Student: The target is an OB-fold nucleic acid binding domain-containing protein from Synergistales: MNVLENAVAVAGRLHLVHGETIGENRMGRYFRFSVRQDTPWKDGSTRHDFLLARAYRPEVQNLLRELKEGTSIRVSGEIRSSVGSGEMYILADEVDILV

The starting binder is a nanobody, numbered sequentially along its chain: EVQLVESGGGLVQPGGSLRLSCAASDYISRFSALGWYRQAPGKGREFVAAIFSDDDTDYADSVKGRFTISRDNSKNTVYLQMNSLRAEDTAVYYCAAFNAWSGGKTYWGQGTQVTVSS

Predicted starting complex, target first:
């Protein structure tokens, strides 16, 4: 067995799912959100990415519930996939507000 | 299932103005981003403008300072104010709505023709 490495940190603007922020599965209730990154591209255009994320830790969910759309945040955690859909998402361990 | 209907296109002289509207069949506040694209004959569809759920905006370099995207959530309508129109702005303009959570699904309108000619 080789060393398993799975760590990610992204920063961007909080994007909240209208009416679809709470999900539940065998691991419990989670808060669904995304991080929007606007990246200048070398051809002068801007790339817009919505990096999907979930938070299961209660303290992280409580923080996210009080944040407004577009708040600058940094999310750290790991990349996971949903077994049913195969959808990739960041499993958020920490969310920090950026100023 | 989401329908987008553009209107406001037409024939206009160089230097003129047009305002495009895009009426949505669902609350536009539900989308991650709303935008306008355009396609001239024989060319690919190109980005024009976008407005995000936090009202931040983005524009193609070729339209910055001349075009303004906006929205009115109460009317479920997205607008594109086009000023100082040029011949190279001639295209079919498409409204688009993007939903990040449905596998990144984009809904498209049928398009409205804008022709800039003297």
């Amino acid at each position: 067995m080789n060393v398993l490495e799975n760590a990610v940190a992204v920063a961007g603007r909080l994007h909240l799912v209208h009416g679809e922020t709470i999900g539940e599965n065998r691991m419990g209730r989670y808060f669904r959100f995304s991080v929007r990154q606007d990246t200048p591209w070398k051809d002068g255009s801007t790339r817009h990415d919505f990096l999907l994320a979930r938070a299961y830790r209660p303290e992280v969910q409580n923080l996210l519930r009080e944040l407004k759309e577009g708040t600058s945040i940094r999310v750290s955690g790991e990349i996971r996939s949903s077994v049913g859909s195969g959808e990739m998402y960041i499993l958020a361990d920490e969310v920090d507000i950026l100023v | 299932e989401v329908q987008l209907v553009e209107s406001g296109g037409g024939l206009v002289q160089p230097g003129g103005s047009l305002r495009l509207s895009c009426a949505a069949s669902d609350y536009i506040s539900r989308f991650s981003a709303l935008g306008w694209y355009r396609q001239a004959p024989g060319k690919g569809r190109e980005f024009v403008a976008a407005i995000f759920s936090d009202d931040d905006t983005d524009y193609a370099d070729s339209v910055k300072g001349r075009f303004t995207i906006s929205r009115d959530n109460s009317k479920n309508t997205v607008y594109l104010q086009m000023n100082s129109l040029r011949a190279e702005d001639t295209a079919v303009y498409y409204c688009a709505a993007f939903n990040a959570w449905s596998g990144g699904k984009t809904y498209w309108g049928q398009g409205t023709q804008v022709t800039v000619s003297s």

Tutor: Every structure and every effect on binding here is a computed prediction, not a measurement.

Student: Does the nanobody bind better with Ser32 to Ala, Phe52 to Tyr and Ser53 to Asp?

Tutor: No, it is predicted to bind far worse. Originally, Ser32 in CDR1 and Ser53 in CDR2 both hydrogen-bond to target His15, while Phe52 in CDR2 rests against target Arg36, His48 and Phe50. The mutant has no reliable placement, and the three effects cannot be separated. The starting sequence remains the working design.

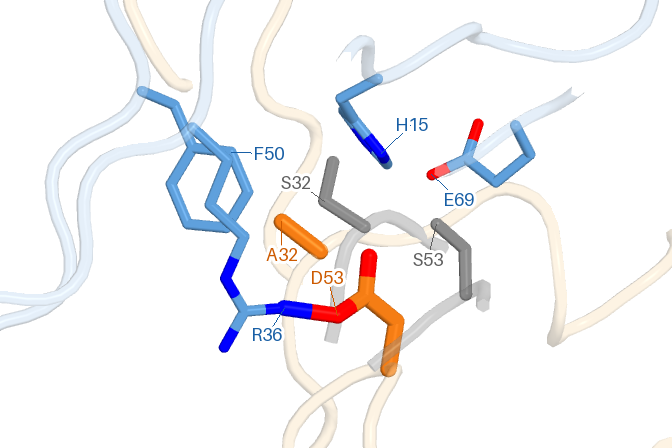
Ser53 to Asp and Ser32 to Ala, with old side chains gray, new ones orange, and target His15, Arg36, Phe50 and Glu69 blue. Each close-up shows one of several predicted models, with close polar atoms joined by dashes; the text counts only contacts that most of the models share.

Student: Does Asp58 to Gln leave binding intact?

Tutor: No, it severely impairs predicted binding. Asp58 in CDR2 lies against target His48 and hydrogen-bonds to it. Glutamine can also form hydrogen bonds, but it is longer and neutral, and the mutant's position is uncertain. A short carboxylate may be what suits this histidine.

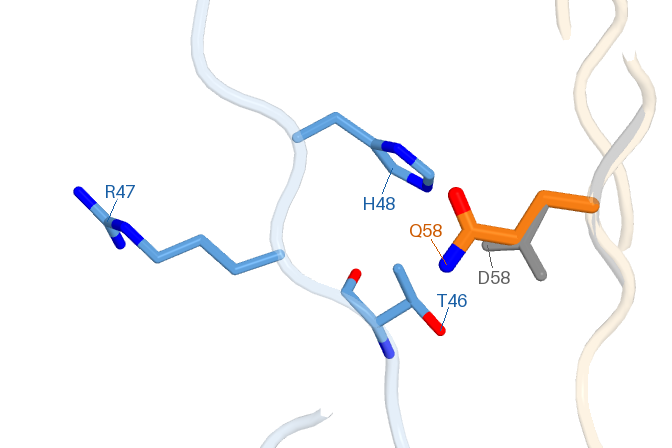
Asp58 to Gln, overlaid on the earlier pose beside target Thr46, Arg47 and His48.

Student: In what direction, if any, would Phe52 to Trp, Asp56 to Trp and Phe98 to Ile move binding?

Tutor: Sharply downward in the prediction, with no dependable complex. The mutant gives up the charge that pairs Asp56 in CDR2 with target Arg13 and Arg36. It also reshapes binder positions 52 and 98, both of which meet target Phe50. Lost charge or poor fit could be responsible.

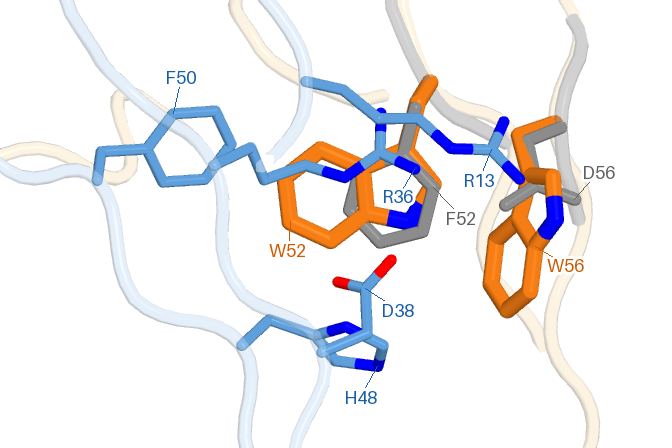
Asp56 to Trp and Phe52 to Trp, overlaid on the earlier pose with target Arg13, Arg36, Asp38, His48 and Phe50.

Student: With Trp101 to Phe, would the binder hold on more firmly?

Tutor: Yes, more firmly, by prediction. Both rings at this CDR3 position touch target His15, Val17, Phe33, Ser34 and Leu52, but phenylalanine trades contact with target Arg32 for Leu16. The smaller ring may settle better into this partly hydrophobic patch. Phe101 enters the working design.

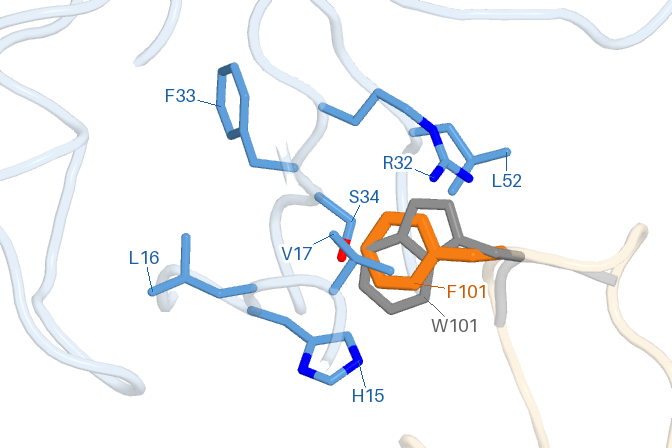
Trp101 to Phe among target His15, Leu16, Val17, Arg32, Phe33, Ser34 and Leu52.

Student: Could Phe52 to Tyr on its own boost affinity?

Tutor: No, it is expected to reduce binding greatly, and the mutant cannot be placed reliably. Tyrosine adds only a hydroxyl to the ring that meets target Arg36, His48 and Phe50. That spot may lack either room or a hydrogen-bond partner for it.

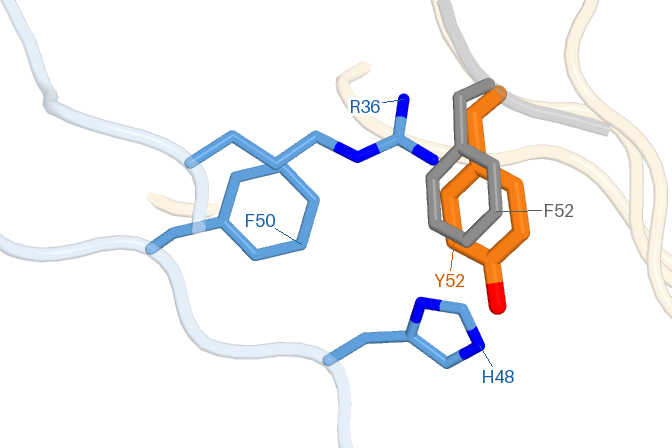
Phe52 to Tyr beside target Arg36, His48 and Phe50.

Student: If Phe101 to Ala were the only difference from the working design, would binding remain the same?

Tutor: No, predicted binding would fall steeply, leaving no trustworthy arrangement. A methyl group can hardly cover the surface that the ring spans, including target Val17, Phe33 and Leu52. The gain from shrinking tryptophan therefore seems to reflect fit rather than smallness itself.

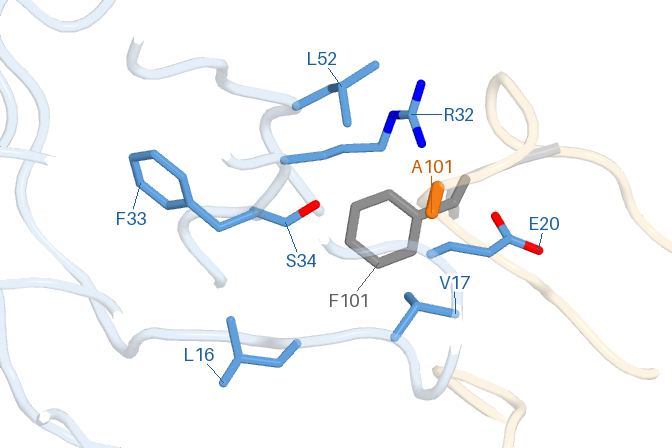
Phe101 to Ala with target Leu16, Val17, Phe33, Ser34 and Leu52.

Student: Does the nanobody bind better with Ser29 to Glu, Asp55 to Ser and Ser102 to Gly?

Tutor: Yes, modelled binding is better. Ser29 in CDR1 only grazes target His18, whereas the longer glutamate lies against it. Binder positions 55 and 102 have no consistent target contact before or after. The fuller contact may help, though loop flexibility or charge could too. All three substitutions are kept.

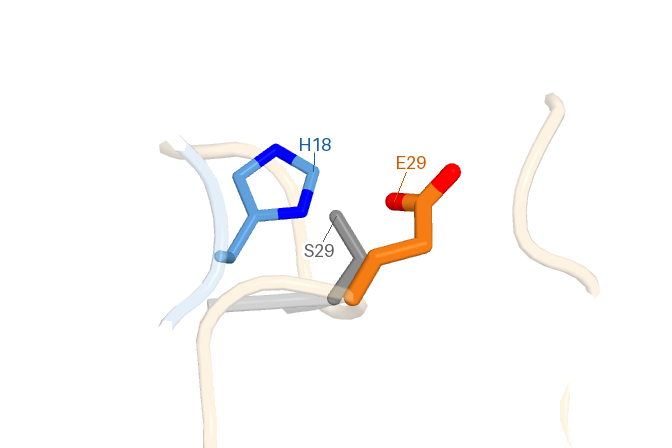
Ser29 to Glu next to target His18.

Student: Do Arg30 to Phe, Phe52 to Tyr and Ala100 to Tyr leave binding intact?

Tutor: No, they badly impair computed binding. In the working design, Arg30 touches target His18 and Ala100 touches target Phe50, but the mutant's contacts are uncertain. Since Tyr52 is damaging alone, this says little about the other two substitutions.

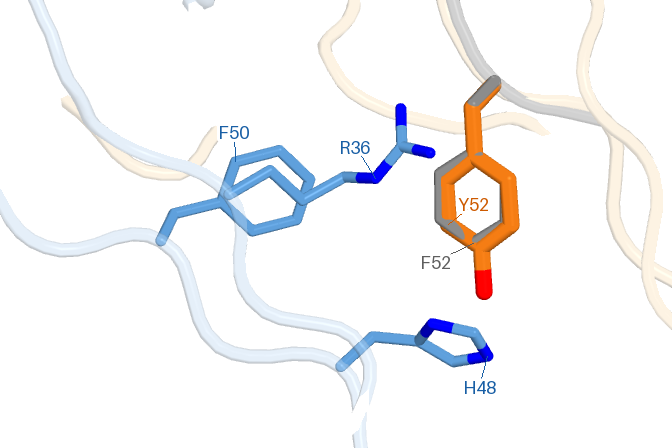
Phe52 to Tyr, superimposed on the earlier pose with target Arg36, His48 and Phe50.

Student: Which way, if any, would Phe52 to Tyr with Phe101 to Tyr move binding?

Tutor: Far downward, the prediction says, with no convincing placement. Each substitution adds a polar hydroxyl to a ring in contact with the target, one by target His48 and the other by target Val17. Tyr52 could explain the loss by itself, so tyrosine at binder position 101 remains an open question.

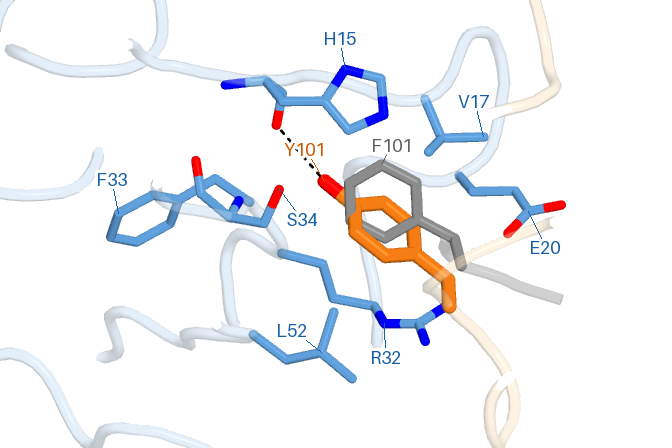
Phe101 to Tyr with target His15, Val17, Phe33, Ser34 and Leu52.

Student: Would the binder grip more firmly with Arg30 to Tyr and Asp54 to Asn?

Tutor: No, less firmly in the prediction. Tyr30 still touches target His18. In CDR2, Asn54 keeps the aspartate's contacts with target Glu69 and Gly70, but salt bridges to target Arg13 and Arg36 give way to a hydrogen bond to Arg36. Losing the charge is a plausible cause, although Tyr30 may contribute.

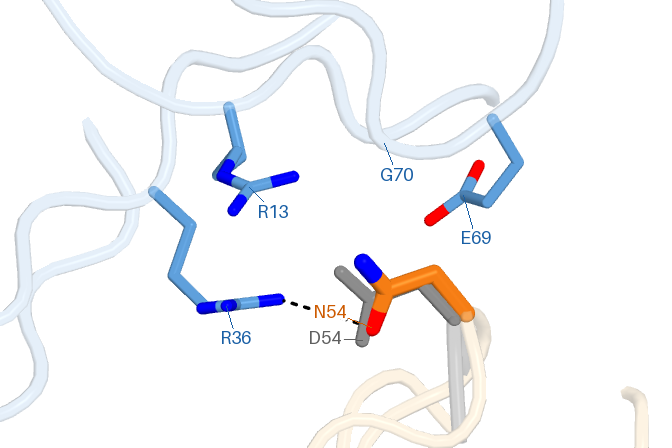
Asp54 to Asn among target Arg13, Arg36, Glu69 and Gly70.

Student: Could Asp54 to Gly strengthen binding?

Tutor: No, it is expected to weaken it. Glycine loses the salt bridges and merely brushes target Glu69. Elsewhere, binder Ser53 stops resting against that glutamate, and Phe101 loses touch with target His15 and Leu16. This single substitution suggests that Asp54 both pairs charges and helps seat the wider interface.

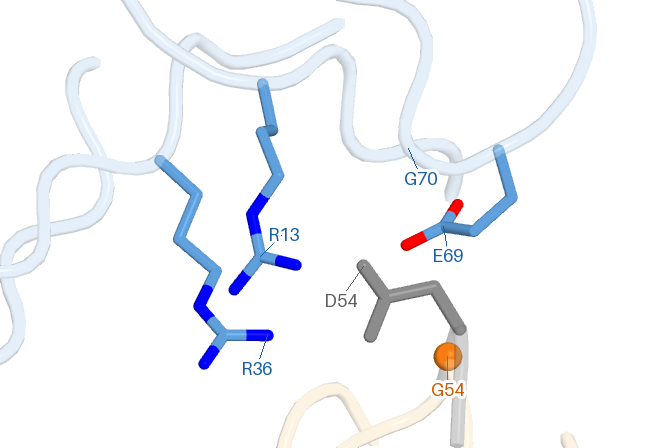
Asp54 to Gly with target Arg13, Arg36, Glu69 and Gly70.

Student: If only Arg30 to Ser and Phe101 to Leu were introduced, would binding stay the same?

Tutor: No, computed binding would drop greatly, with no well-defined complex. Serine may be too short to replace arginine against target His18. Leucine is hydrophobic but lacks the flat ring that lies against target Val17 and Phe33. Either substitution could be at fault.

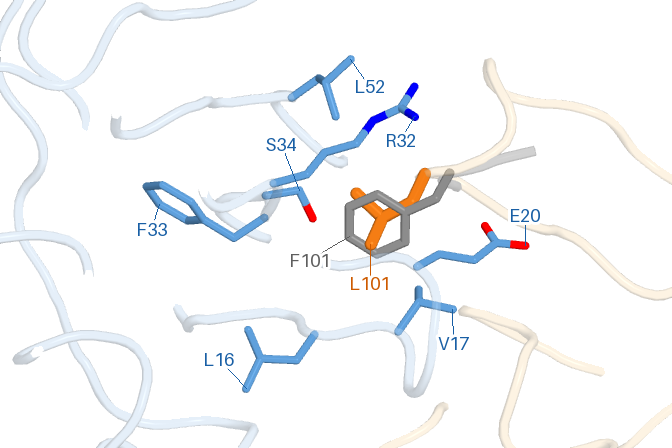
Phe101 to Leu beside target Leu16, Val17, Phe33, Ser34 and Leu52.

Student: Is binding better with Asp56 to Leu and Asp58 to Gly?

Tutor: No, it is predicted to be much worse, and the mutant's placement is unclear. Removing binder Asp56 might ease repulsion from nearby target Asp38, but it sacrifices a salt bridge to target Arg36. Gly58, meanwhile, has no side chain to offer target His48. Any relief appears to be outweighed.

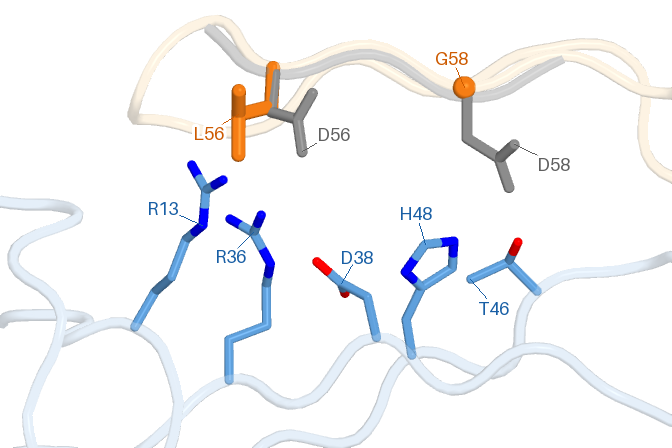
Asp56 to Leu and Asp58 to Gly, overlaid on the earlier pose with target Arg13, Arg36, Asp38, Thr46 and His48.

Student: Do Ser53 to Lys and Ala100 to Val leave binding intact?

Tutor: Yes, and they improve it in the prediction. Lys53 gives up serine's hydrogen bonds to target His15 and Glu69, but lies against both and hydrogen-bonds to the backbone of target Leu16. Val100 keeps alanine's contact with target Phe50 and also reaches target Leu52. Greater reach at either position could explain the gain, and both join the working design.

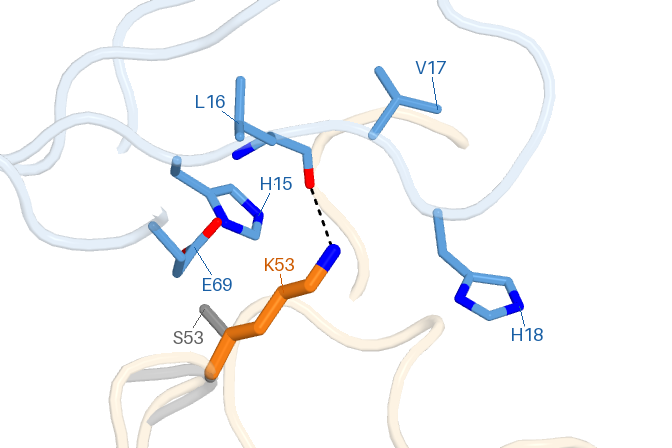
Ser53 to Lys with target His15, Leu16, Val17, His18 and Glu69.

Student: In what direction, if any, would Phe98 to Tyr and Asn99 to Asp shift binding?

Tutor: Upward, as modelled. In CDR3, Tyr98 meets target Phe50 as phenylalanine does, and neither residue at position 99 makes lasting contact with the target. The contacts do not explain this gain. Both substitutions are carried forward.

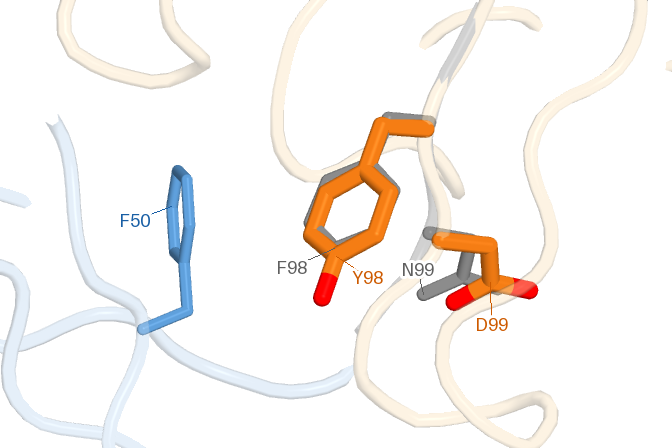
Phe98 to Tyr and Asn99 to Asp, shown with target Phe50.

Student: Given Arg30 to Ser, Ser32 to Asp and Phe101 to Trp, would the binder hold more firmly?

Tutor: No, its predicted hold is far weaker, with no reliable bound arrangement. The mutant shortens the side chain touching target His18, replaces the serine bonded to target His15, and restores the less favored ring. The starting design accommodates Trp101, so that reversal alone seems unlikely to explain the whole loss.

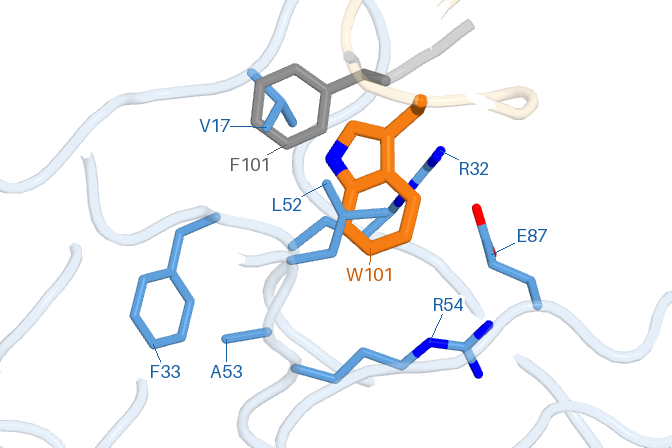
Phe101 to Trp with target Val17, Arg32, Phe33, Leu52 and Glu87.

Student: Could Ala33 to Trp with Asp58 to Ser raise affinity?

Tutor: No, expected affinity falls sharply, and the new contacts are uncertain. Ala33 in CDR1 already touches target Phe50, so tryptophan may crowd it. Serine may also fail to reproduce the aspartate's interaction with target His48, which would fit the Gln58 result.

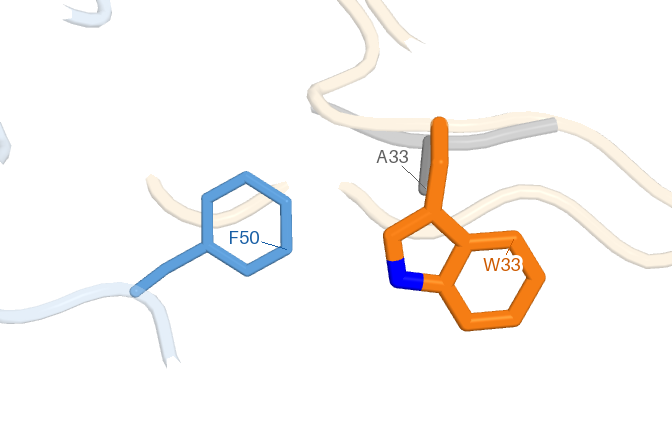
Ala33 to Trp, superimposed on the earlier pose beside target Phe50.

Student: With Ser32 to Asp and Lys53 to Thr as the only differences, would binding be unchanged?

Tutor: No, modelled binding would decrease greatly, without a clear placement. Asp32 puts a charge where serine nestles against target His15 and Phe50, and threonine probably cannot match lysine's reach to the backbone of target Leu16. Neither effect is isolated.

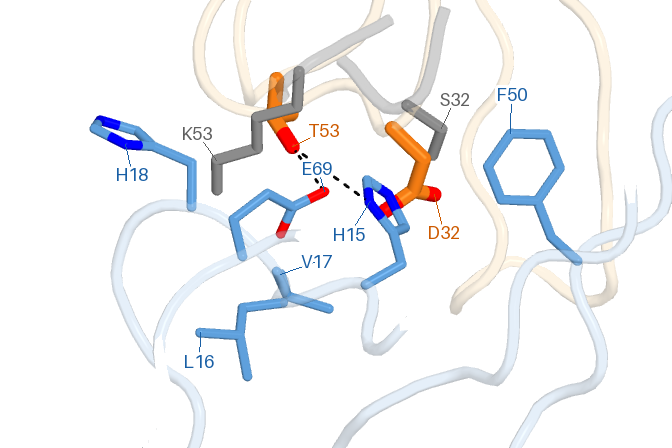
Ser32 to Asp and Lys53 to Thr near target His15, Leu16, Phe50 and Glu69.

Student: Does the nanobody bind better with Ser32 to Arg and Lys53 to Leu?

Tutor: No, far worse by prediction, and its position is again unresolved. Arginine may be too bulky for serine's place by target His15 and Phe50, while leucine's side chain cannot hydrogen-bond to the backbone of target Leu16. The working design keeps Ser32 and Lys53.

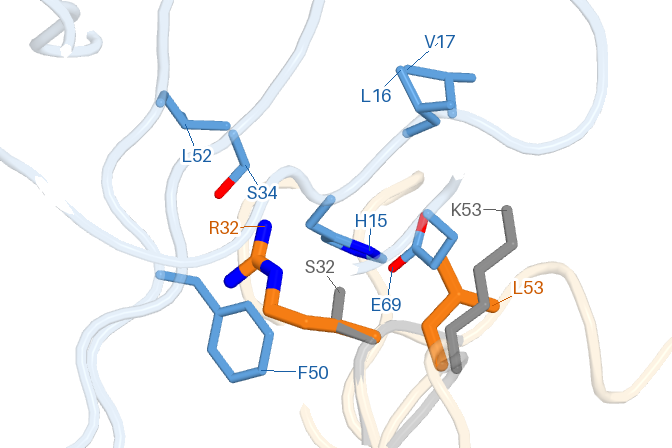
Lys53 to Leu and Ser32 to Arg, overlaid on the earlier pose with target His15, Leu16, Phe50 and Glu69.

Student: Which design comes out best overall?

Tutor: The one carrying Ser29 to Glu, Ser53 to Lys, Asp55 to Ser, Phe98 to Tyr, Asn99 to Asp, Ala100 to Val, Trp101 to Phe and Ser102 to Gly. It is predicted to bind far better than the start, with a confidently modelled interface. Its sequence is: EVQLVESGGGLVQPGGSLRLSCAASDYIERFSALGWYRQAPGKGREFVAAIFKDSDTDYADSVKGRFTISRDNSKNTVYLQMNSLRAEDTAVYYCAAYDVFGGGKTYWGQGTQVTVSS

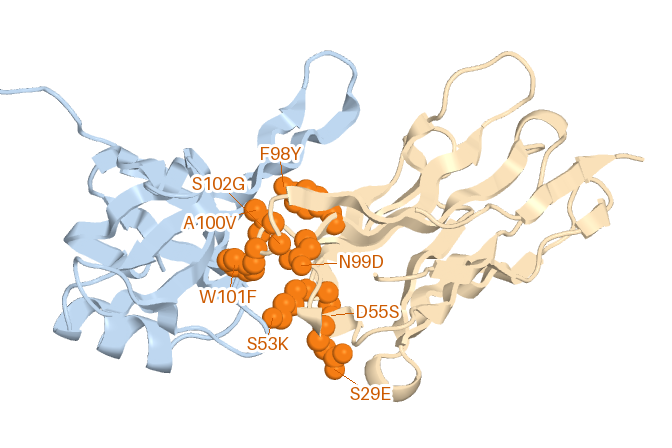
The whole final complex, with the target pale blue, the binder pale orange and side chains that differ from the start as orange spheres.

Student: So what does this target want from a binder?

Tutor: The predictions favor well-fitted rings alongside an acidic CDR2. Single substitutions give the clearest evidence: binder Phe101 on the patch around target Val17, Phe33 and Leu52; Phe52 against target Arg36, His48 and Phe50; Asp54 paired with target Arg36; and Asp58 hydrogen-bonded to target His48.

Combined substitutions give more tentative support to binder Glu29 and Arg30 by target His18, a small Ser32 at target His15, a long Lys53 reaching the target backbone, and Asp56 at target Arg36. Around target Phe50, the favored design places a small Ala33, an aromatic Tyr98 and a compact, hydrophobic Val100.

The predictions argue against adding a hydroxyl to binder Phe52, removing the ring at position 101, or giving up the aspartates at 54 and 58. Every mutant that replaces binder Ser32 also fares badly, though always with other substitutions, so keeping that serine is the cautious choice.